# Nanobody variants against a bacterial MmcQ/YjbR family DNA-binding protein

The target, an MmcQ/YjbR family DNA-binding protein: MHFDDLRAYLQSKAGTFEDFPFGPEPLVAKVRGKMFALVSFRKSPLRISLKCDPNYAIVLRETYPAIQAGYHLNKRHWNTVTLDGSIPEEEVLKMIDQSYKLVVKSLPKAQQQNLESSQ

The starting nanobody, numbered sequentially rather than by an antibody scheme: QVQLVESGGGVVQPGRSLRLSCAASGFISSFAYLGWYRQAPGKQRELVASIANETGYTNYADSVKGRFTISRDNSKNTMYLQMNSLKPEDTAVYYCATTTPEELEAYGFAHWGQGTQVTVSS

Structure prediction before any mutation:
């Protein structure tokens, strides 16, 4: 997966905002101020850190060698995925969707409803 | 609560060097990111340098790349900013900052020092 494609997919999520709080990378995708993806893109292969249900995060790390506990993040709730081609792109997109959904569910209910009514 | 104390600021001539230190009350090995920011009079605070603690990966603002070096010493619970070839444009209050893995997702950098003045005057 090319960086431009990954970036476009993240931006397709309702209410997404890009930020660079730690310098030129990682790119941080946020919804309503909360991070749902962090992308390291200056070196190949790309790496993306995503929020995940803690029990499922363990399953993913045991299933895929390219998935490790989230770099620099709460390792119970975050995975870092190395996009080395060993994981199908469709599965990576599902993990992004799941991370976005989890972060949205953590928002105040009014903000969740606001996102549902926009696009 | 995490407390950060900067030191090493001062008044220097252009072309000279300074080394800033930031002592932390907690273990810096437990933080996700360590960083230095600066704020010149009348300007917004800007990132100068950061280091991802787990990997050691560093980032620099373009204006300081090649002149400044961020580092840390986990055994002394201290991070550093080595500032070489200083220019009048580097005049600012310099702040160190940290965040934990838990704080990062909501706040980015969560803990800030009170700042140390660096003045580069011709």
């Amino acid at each position: 997966m090319h960086f431009d494609d990954l970036r476009a997919y993240l931006q397709s999520k309702a209410g997404t905002f890009e930020d660079f709080p730690f310098g030129p990378e990682p790119l941080v995708a946020k919804v309503r101020g909360k991070m749902f993806a962090l992308v390291s893109f200056r070196k190949s292969p790309l790496r993306i850190s995503l929020k995940c249900d803690p029990n499922y995060a363990i399953v993913l790390r045991e299933t895929y060698p390219a998935i490790q506990a989230g770099y620099h993040l709460n390792k119970r709730h975050w995975n870092t995925v190395t996009l080395d081609g060993s994981i199908p792109e469709e599965e990576v997109l599902k993990m992004i969707d799941q991370s976005y959904k989890l972060v949205v569910k953590s928002l105040p209910k009014a903000q969740q409803q606001n996102l549902e009514s926009s696009q | 609560q995490v407390q950060l104390v900067e030191s090493g600021g001062g008044v220097v001539q252009p072309g000279r060097s300074l080394r800033l230190s930031c002592a932390a009350s907690g273990f810096i090995s437990s933080f996700a990111y360590l960083g230095w920011y600066r704020q010149a009079p009348g300007k917004q605070r800007e990132l100068v340098a950061s280091i991802a603690n787990e990997t050691g990966y560093t980032n620099y603002a373009d204006s300081v790349k090649g002149r400044f070096t961020i580092s840390r010493d986990n055994s002394k619970n201290t991070m550093y900013l080595q500032m070489n070839s200083l220019k009048p444009e580097d005049t600012a209050v310099y702040y160190c900052a940290t965040t934990t893995p838990e704080e990062l997702e909501a706040y980015g950098f969560a803990h800030w020092g009170q700042g140390t003045q660096v003045t580069v005057s011709s």

All structures and binding outcomes here are computed predictions, not assay measurements.

Design 1. Y57K puts lysine in place of the binder's CDR2 Tyr57, whose contacts are unknown because the starting design cannot be placed reliably on the target. It seems from the prediction that this variant binds less strongly than the start. Its placement is also uncertain, so no contact explains the result.

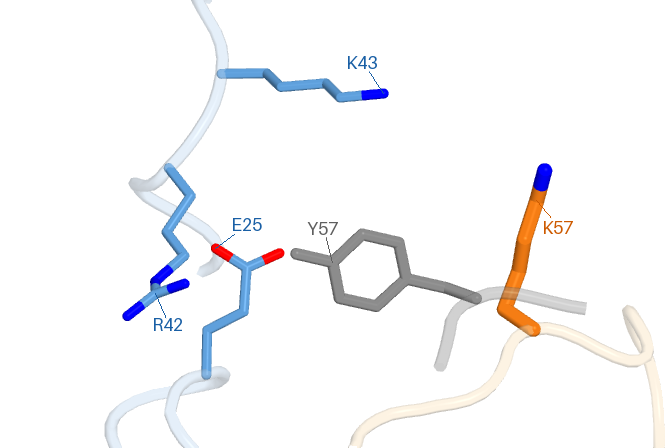
Y57K, with the old side chain gray, the new one orange, and target Glu25, Arg42 and Lys43 blue. Here and below, any dashes link polar atoms that lie close in one sampled model; the text goes by what most predictions agree on, which may be fewer bonds.

Design 2. T99V changes CDR3 Thr99, also without known contacts, to valine. When it comes to T99V, predicted binding gets better, and this becomes the best design so far. The binder now takes a definite position, with Val99 against target Phe22. Trading a hydroxyl for a methyl probably suits that nonpolar ring.

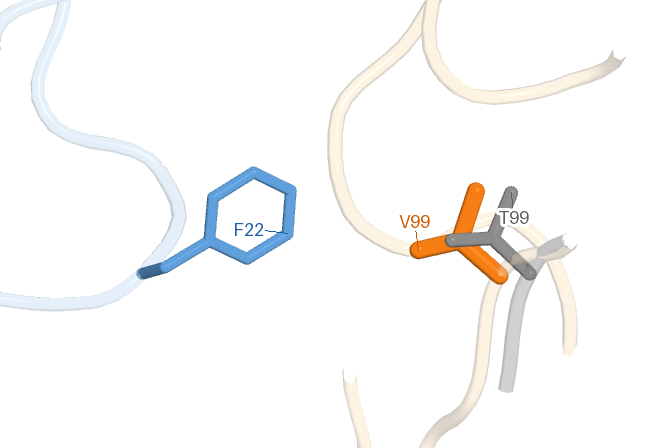
T99V beside target Phe22.

Design 3. T55D replaces CDR2 Thr55, which rests against target His72. The short version for T55D: likely worse binding in the model. No dependable arrangement emerges; a charged aspartate may pack against the histidine less well than threonine does.

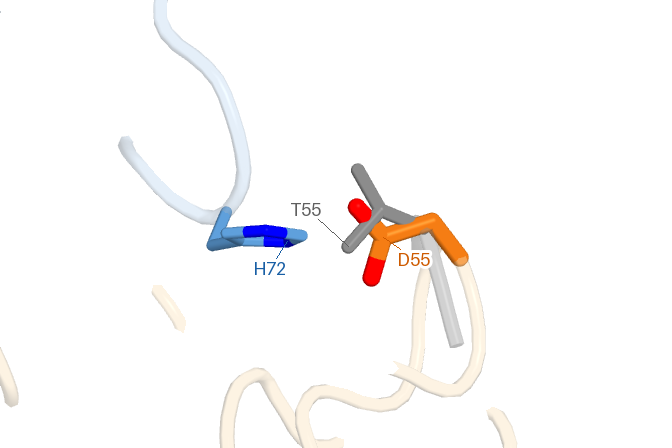
T55D beside target His72.

Design 4. L104W enlarges CDR3 Leu104, which nestles among target Phe22, Met35 and Leu73. With this substitution, the binder is predicted to bind far less readily. It loses its well-defined placement, perhaps because tryptophan is too bulky for this hydrophobic patch.

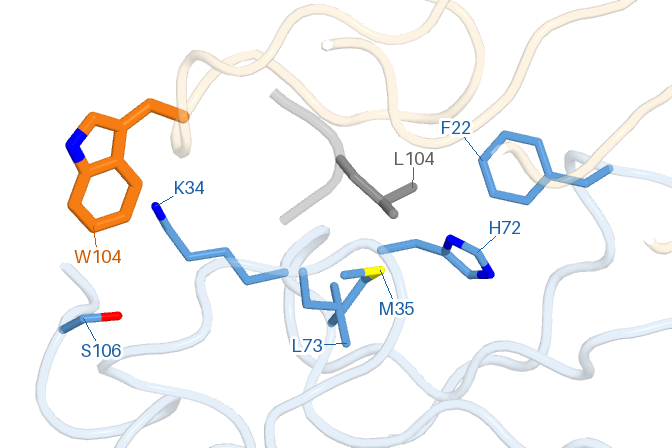
L104W laid onto the earlier design's pose, with target Phe22, Met35, His72 and Leu73.

Design 5. E105D shortens CDR3 Glu105, which forms a salt bridge with target Lys51, hydrogen-bonds to and leans on Trp78, and shares a backbone hydrogen bond with Met35. In the E105D variant, the modelled bond with the target is far weaker than in the best design so far. The complex becomes uncertain. Aspartate keeps the charge, so the likely problem is reach.

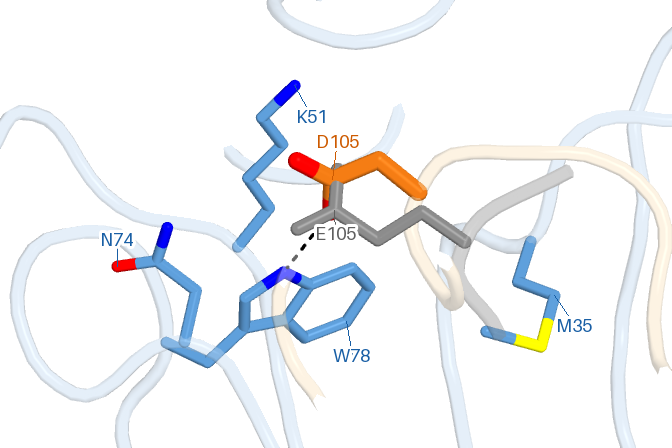
E105D with target Met35, Lys51, Asn74 and Trp78.

Design 6. N59H alters CDR2 Asn59, which hydrogen-bonds to target Arg42 and the backbone of Phe22 and Glu25 while lying against Gly23 and Pro24. In this model, N59H appears to leave the binder far worse at binding. It finds no convincing position, and a histidine ring may be unable to reproduce the amide's close fit along this loop.

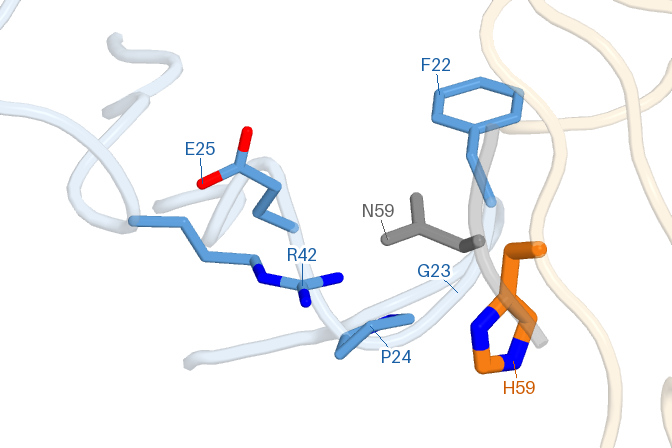
N59H with target Phe22 through Glu25 and Arg42.

Design 7. S50K replaces CDR2 Ser50, a hydrogen-bond partner of the target's Phe22 backbone. The prediction suggests that this variant binds far less strongly than the best design so far. Its contacts cannot be assigned, but a long, charged lysine probably cannot fit where serine sits.

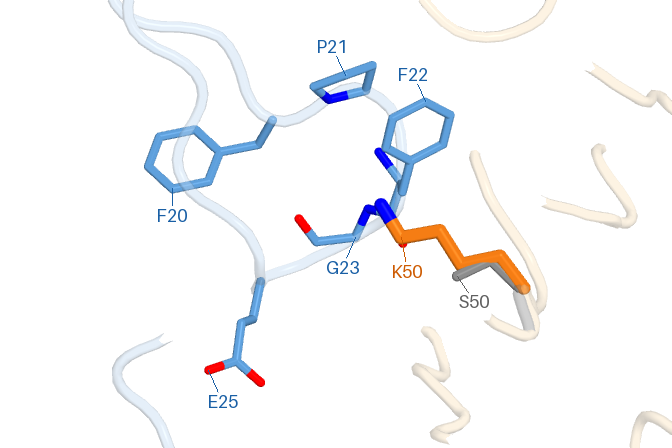
S50K laid onto the earlier design's pose, with target Phe20 through Gly23 and Glu25.

Design 8. Y107G removes the side chain of CDR3 Tyr107, which has no consistent contact with the target. As for Y107G, computed binding gets far better, and the substitution is carried forward with T99V. The Gly107 backbone hydrogen-bonds to target Lys30. Binder Ser50 gains packing against target Phe22, binder Leu104 trades target Met35 for His72, and binder Lys65 comes near the similarly charged target Arg42. Glycine's small size and flexibility may let the loop settle closer.

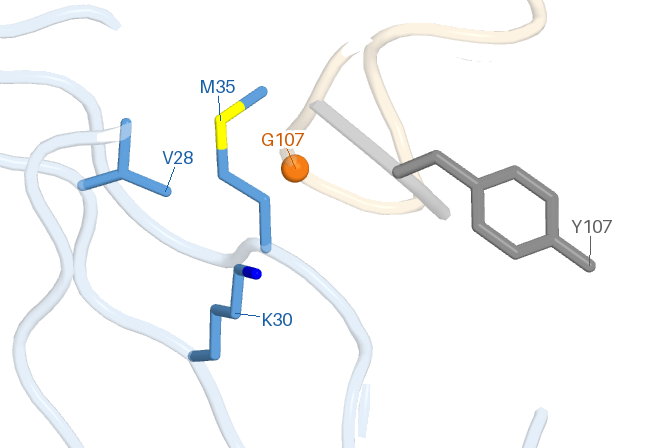
Y107G with target Val28, Lys30 and Met35.

Design 9. E105L puts leucine in place of CDR3 Glu105, the partner of target Met35, Lys51 and Trp78. The short version for E105L: far worse binding is expected. Leu105 keeps the backbone bond to Met35 and the packing against Trp78, but loses the salt bridge and the hydrogen bond to Trp78. Binder Leu104 also moves from target His72 back to Met35. Packing apparently cannot replace the carboxylate.

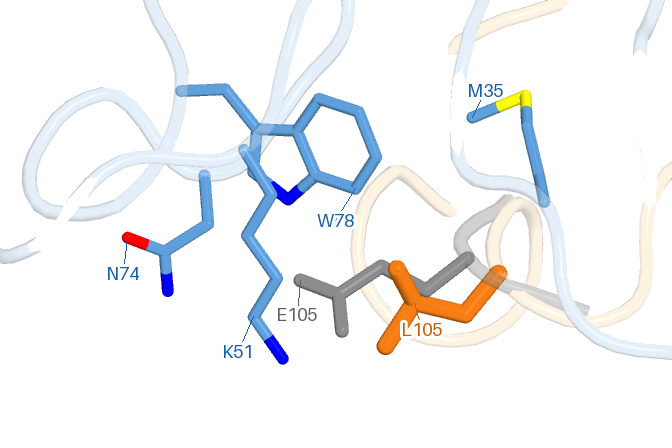
E105L with target Met35, Lys51, Asn74 and Trp78.

Design 10. Y57E brings glutamate to CDR2 in place of Tyr57, which makes no lasting target contact. With Y57E, the modelled binder now binds more readily, and this becomes the best design so far. Glu57 forms a salt bridge with target Arg47, a likely source of the gain that also fits lysine's poorer showing here. Binder Leu47 meets target Gly23, while binder Asn59 gains packing against target Glu25 and gives up its Gly23 contact and its bond to the Phe22 backbone.

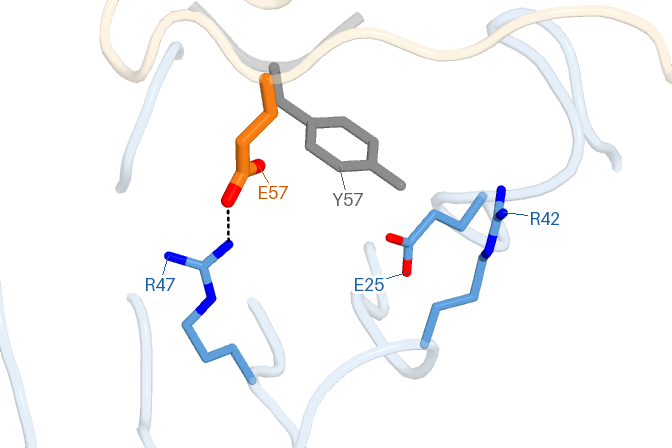
Y57E with target Glu25, Arg42 and Arg47.

Design 11. A52Y puts an aromatic ring at CDR2 Ala52, which sits against target His72. In the A52Y variant, predicted binding is far weaker than in the best design so far. Tyr52 only grazes target Tyr71 and His72. Binder Tyr33 loses its contact with His72, and binder Glu54 loses both its bond to that residue's backbone and its salt bridge with target Lys75. The extra bulk probably pushes this target loop away.

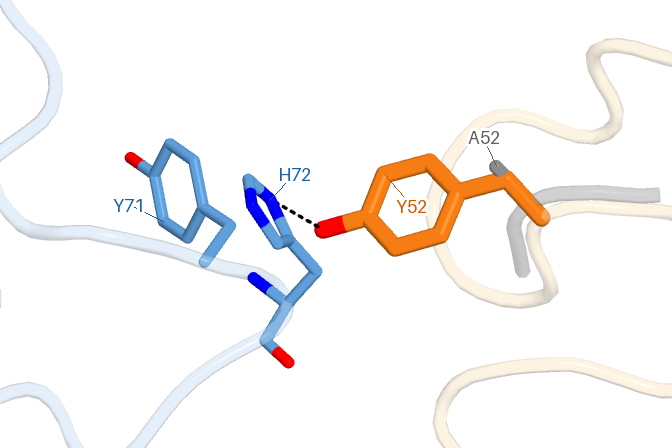
A52Y with target Tyr71 and His72.

Design 12. P101Y replaces CDR3 Pro101, which presses against target His72 and Leu73. In this model, P101Y appears to make the binder much worse at binding. No trustworthy complex results. Proline's compact shape, its restraint of the backbone, or both may matter.

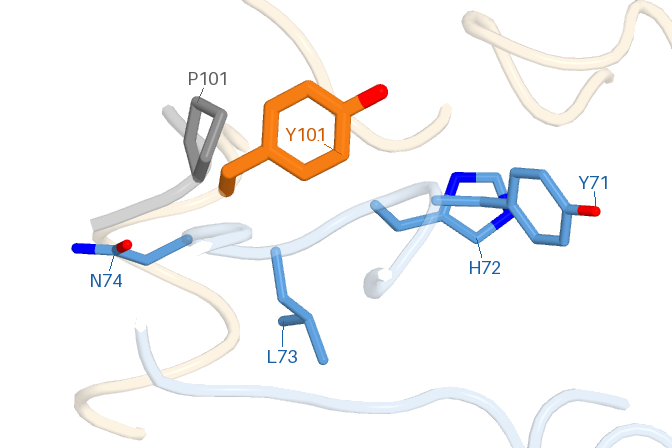
P101Y with target Tyr71 through Asn74.

Design 13. Y33L changes CDR1 Tyr33, which touches target Phe22, Pro26 and His72. It seems that the Y33L variant, as computed, binds far less strongly than the best design so far. Its position on the target is unresolved; branched leucine is probably a poor stand-in for a flat ring among these cyclic side chains.

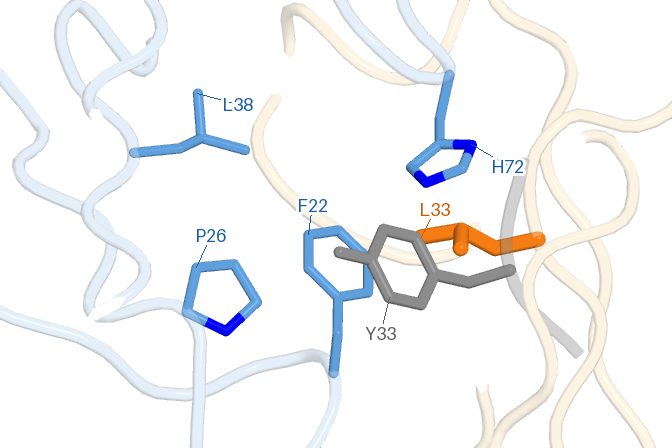
Y33L with target Phe22, Pro26, Leu38 and His72.

Design 14. A106N adds an amide at CDR3 Ala106, which only brushes target Lys30 and Gly33. When it comes to A106N, predicted binding stays about where it was, and the substitution is not kept. Asn106 hydrogen-bonds to target Lys34, which may merely replace bonds that both groups would otherwise make with water.

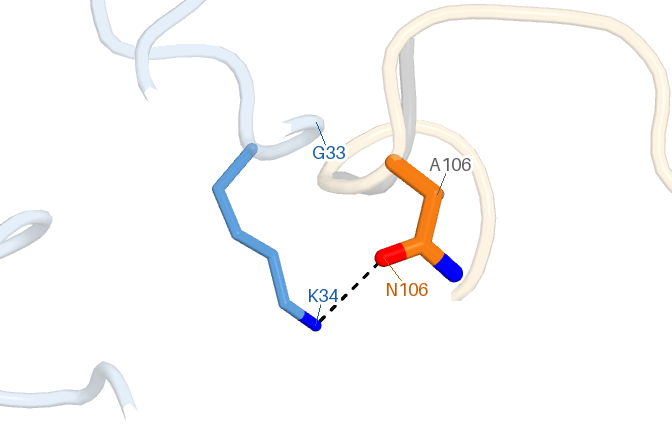
A106N with target Gly33 and Lys34.

Design 15. L104F replaces CDR3 Leu104, now in contact with target Phe22, His72 and Leu73. In short, the prediction for L104F is far worse binding. Phe104 keeps those partners and adds target Met35 and Leu38. Binder Asn59 regains its bond to the target's Phe22 backbone, and the backbone of binder Ala106 bonds to target Lys30, but binder Leu47 and Asn59 lose packing against target Gly23 and Glu25, respectively. These contacts do not readily explain so large a drop, though the tryptophan result also suggests a size limit.

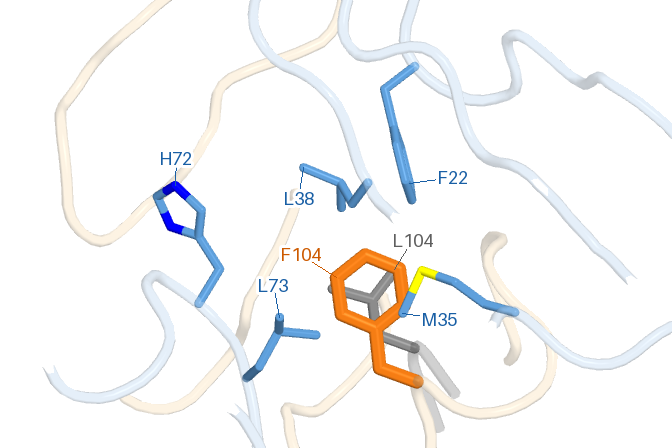
L104F with target Phe22, Met35, Leu38, His72 and Leu73.

Design 16. Y33F removes the hydroxyl from CDR1 Tyr33, the neighbour of target Phe22, Pro26 and His72. In the Y33F variant, the computed bond with the target is weaker than in the best design so far. Phe33 retains that packing. Binder Leu104 gains target Met35, while binder Asn59 loses its packing against target Glu25 and binder Gly107 its bond to target Lys30. Given leucine's larger drop, the ring seems to do much of the work, though the hydroxyl's role is unclear.

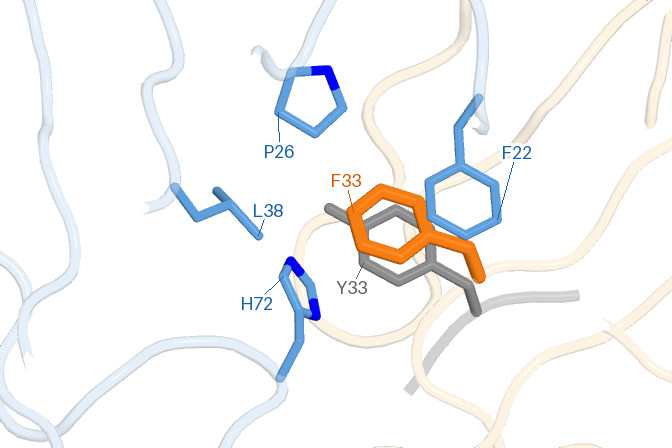
Y33F with target Phe22, Pro26, Leu38 and His72.

Design 17. E105K reverses the charge of CDR3 Glu105, which still engages target Met35, Lys51 and Trp78. In this model, E105K appears to leave the binder far worse at binding. Lys105 loses all those contacts and only skims target Lys34, plausibly because Lys51 repels it.

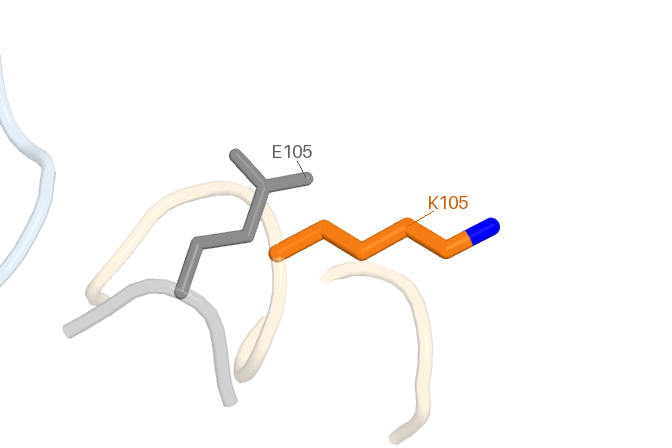
E105K, with the old binder laid onto the new pose and no target residue close enough to draw.

The best design overall is design 10, which carries T99V, Y107G and Y57E: QVQLVESGGGVVQPGRSLRLSCAASGFISSFAYLGWYRQAPGKQRELVASIANETGETNYADSVKGRFTISRDNSKNTMYLQMNSLKPEDTAVYYCATVTPEELEAGGFAHWGQGTQVTVSS

It is predicted to bind far better than the start, with moderate confidence in the modelled interface.

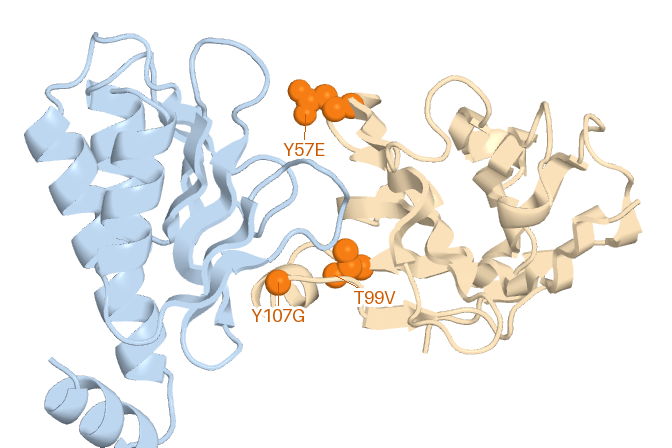
The final complex, with the target pale blue, the binder pale orange, and side chains that differ from the start as orange spheres.

The predictions favor a binder that fits closely around target Phe22 and His72. On the binder, that means tyrosine at 33, nonpolar valine at 99, proline at 101 and leucine at 104, supported by compact Ser50, Ala52 and Thr55. They also favor glutamates facing the target's positive charges: binder Glu105 with Lys51, and binder Glu57 with Arg47. Binder Glu54 pairs similarly with target Lys75, though no variant tests it directly. Asparagine at binder position 59 suits the target loop around Glu25, and glycine at 107 appears to let the backbone reach target Lys30.

The changes to avoid in the binder are large side chains at 50 and 52, aromatic rings at 101, 104 and 107, aspartate at 55, lysine at 57, histidine at 59, and the loss of tyrosine's ring or hydroxyl at 33. At 105, the predictions call for both the length and the negative charge of glutamate.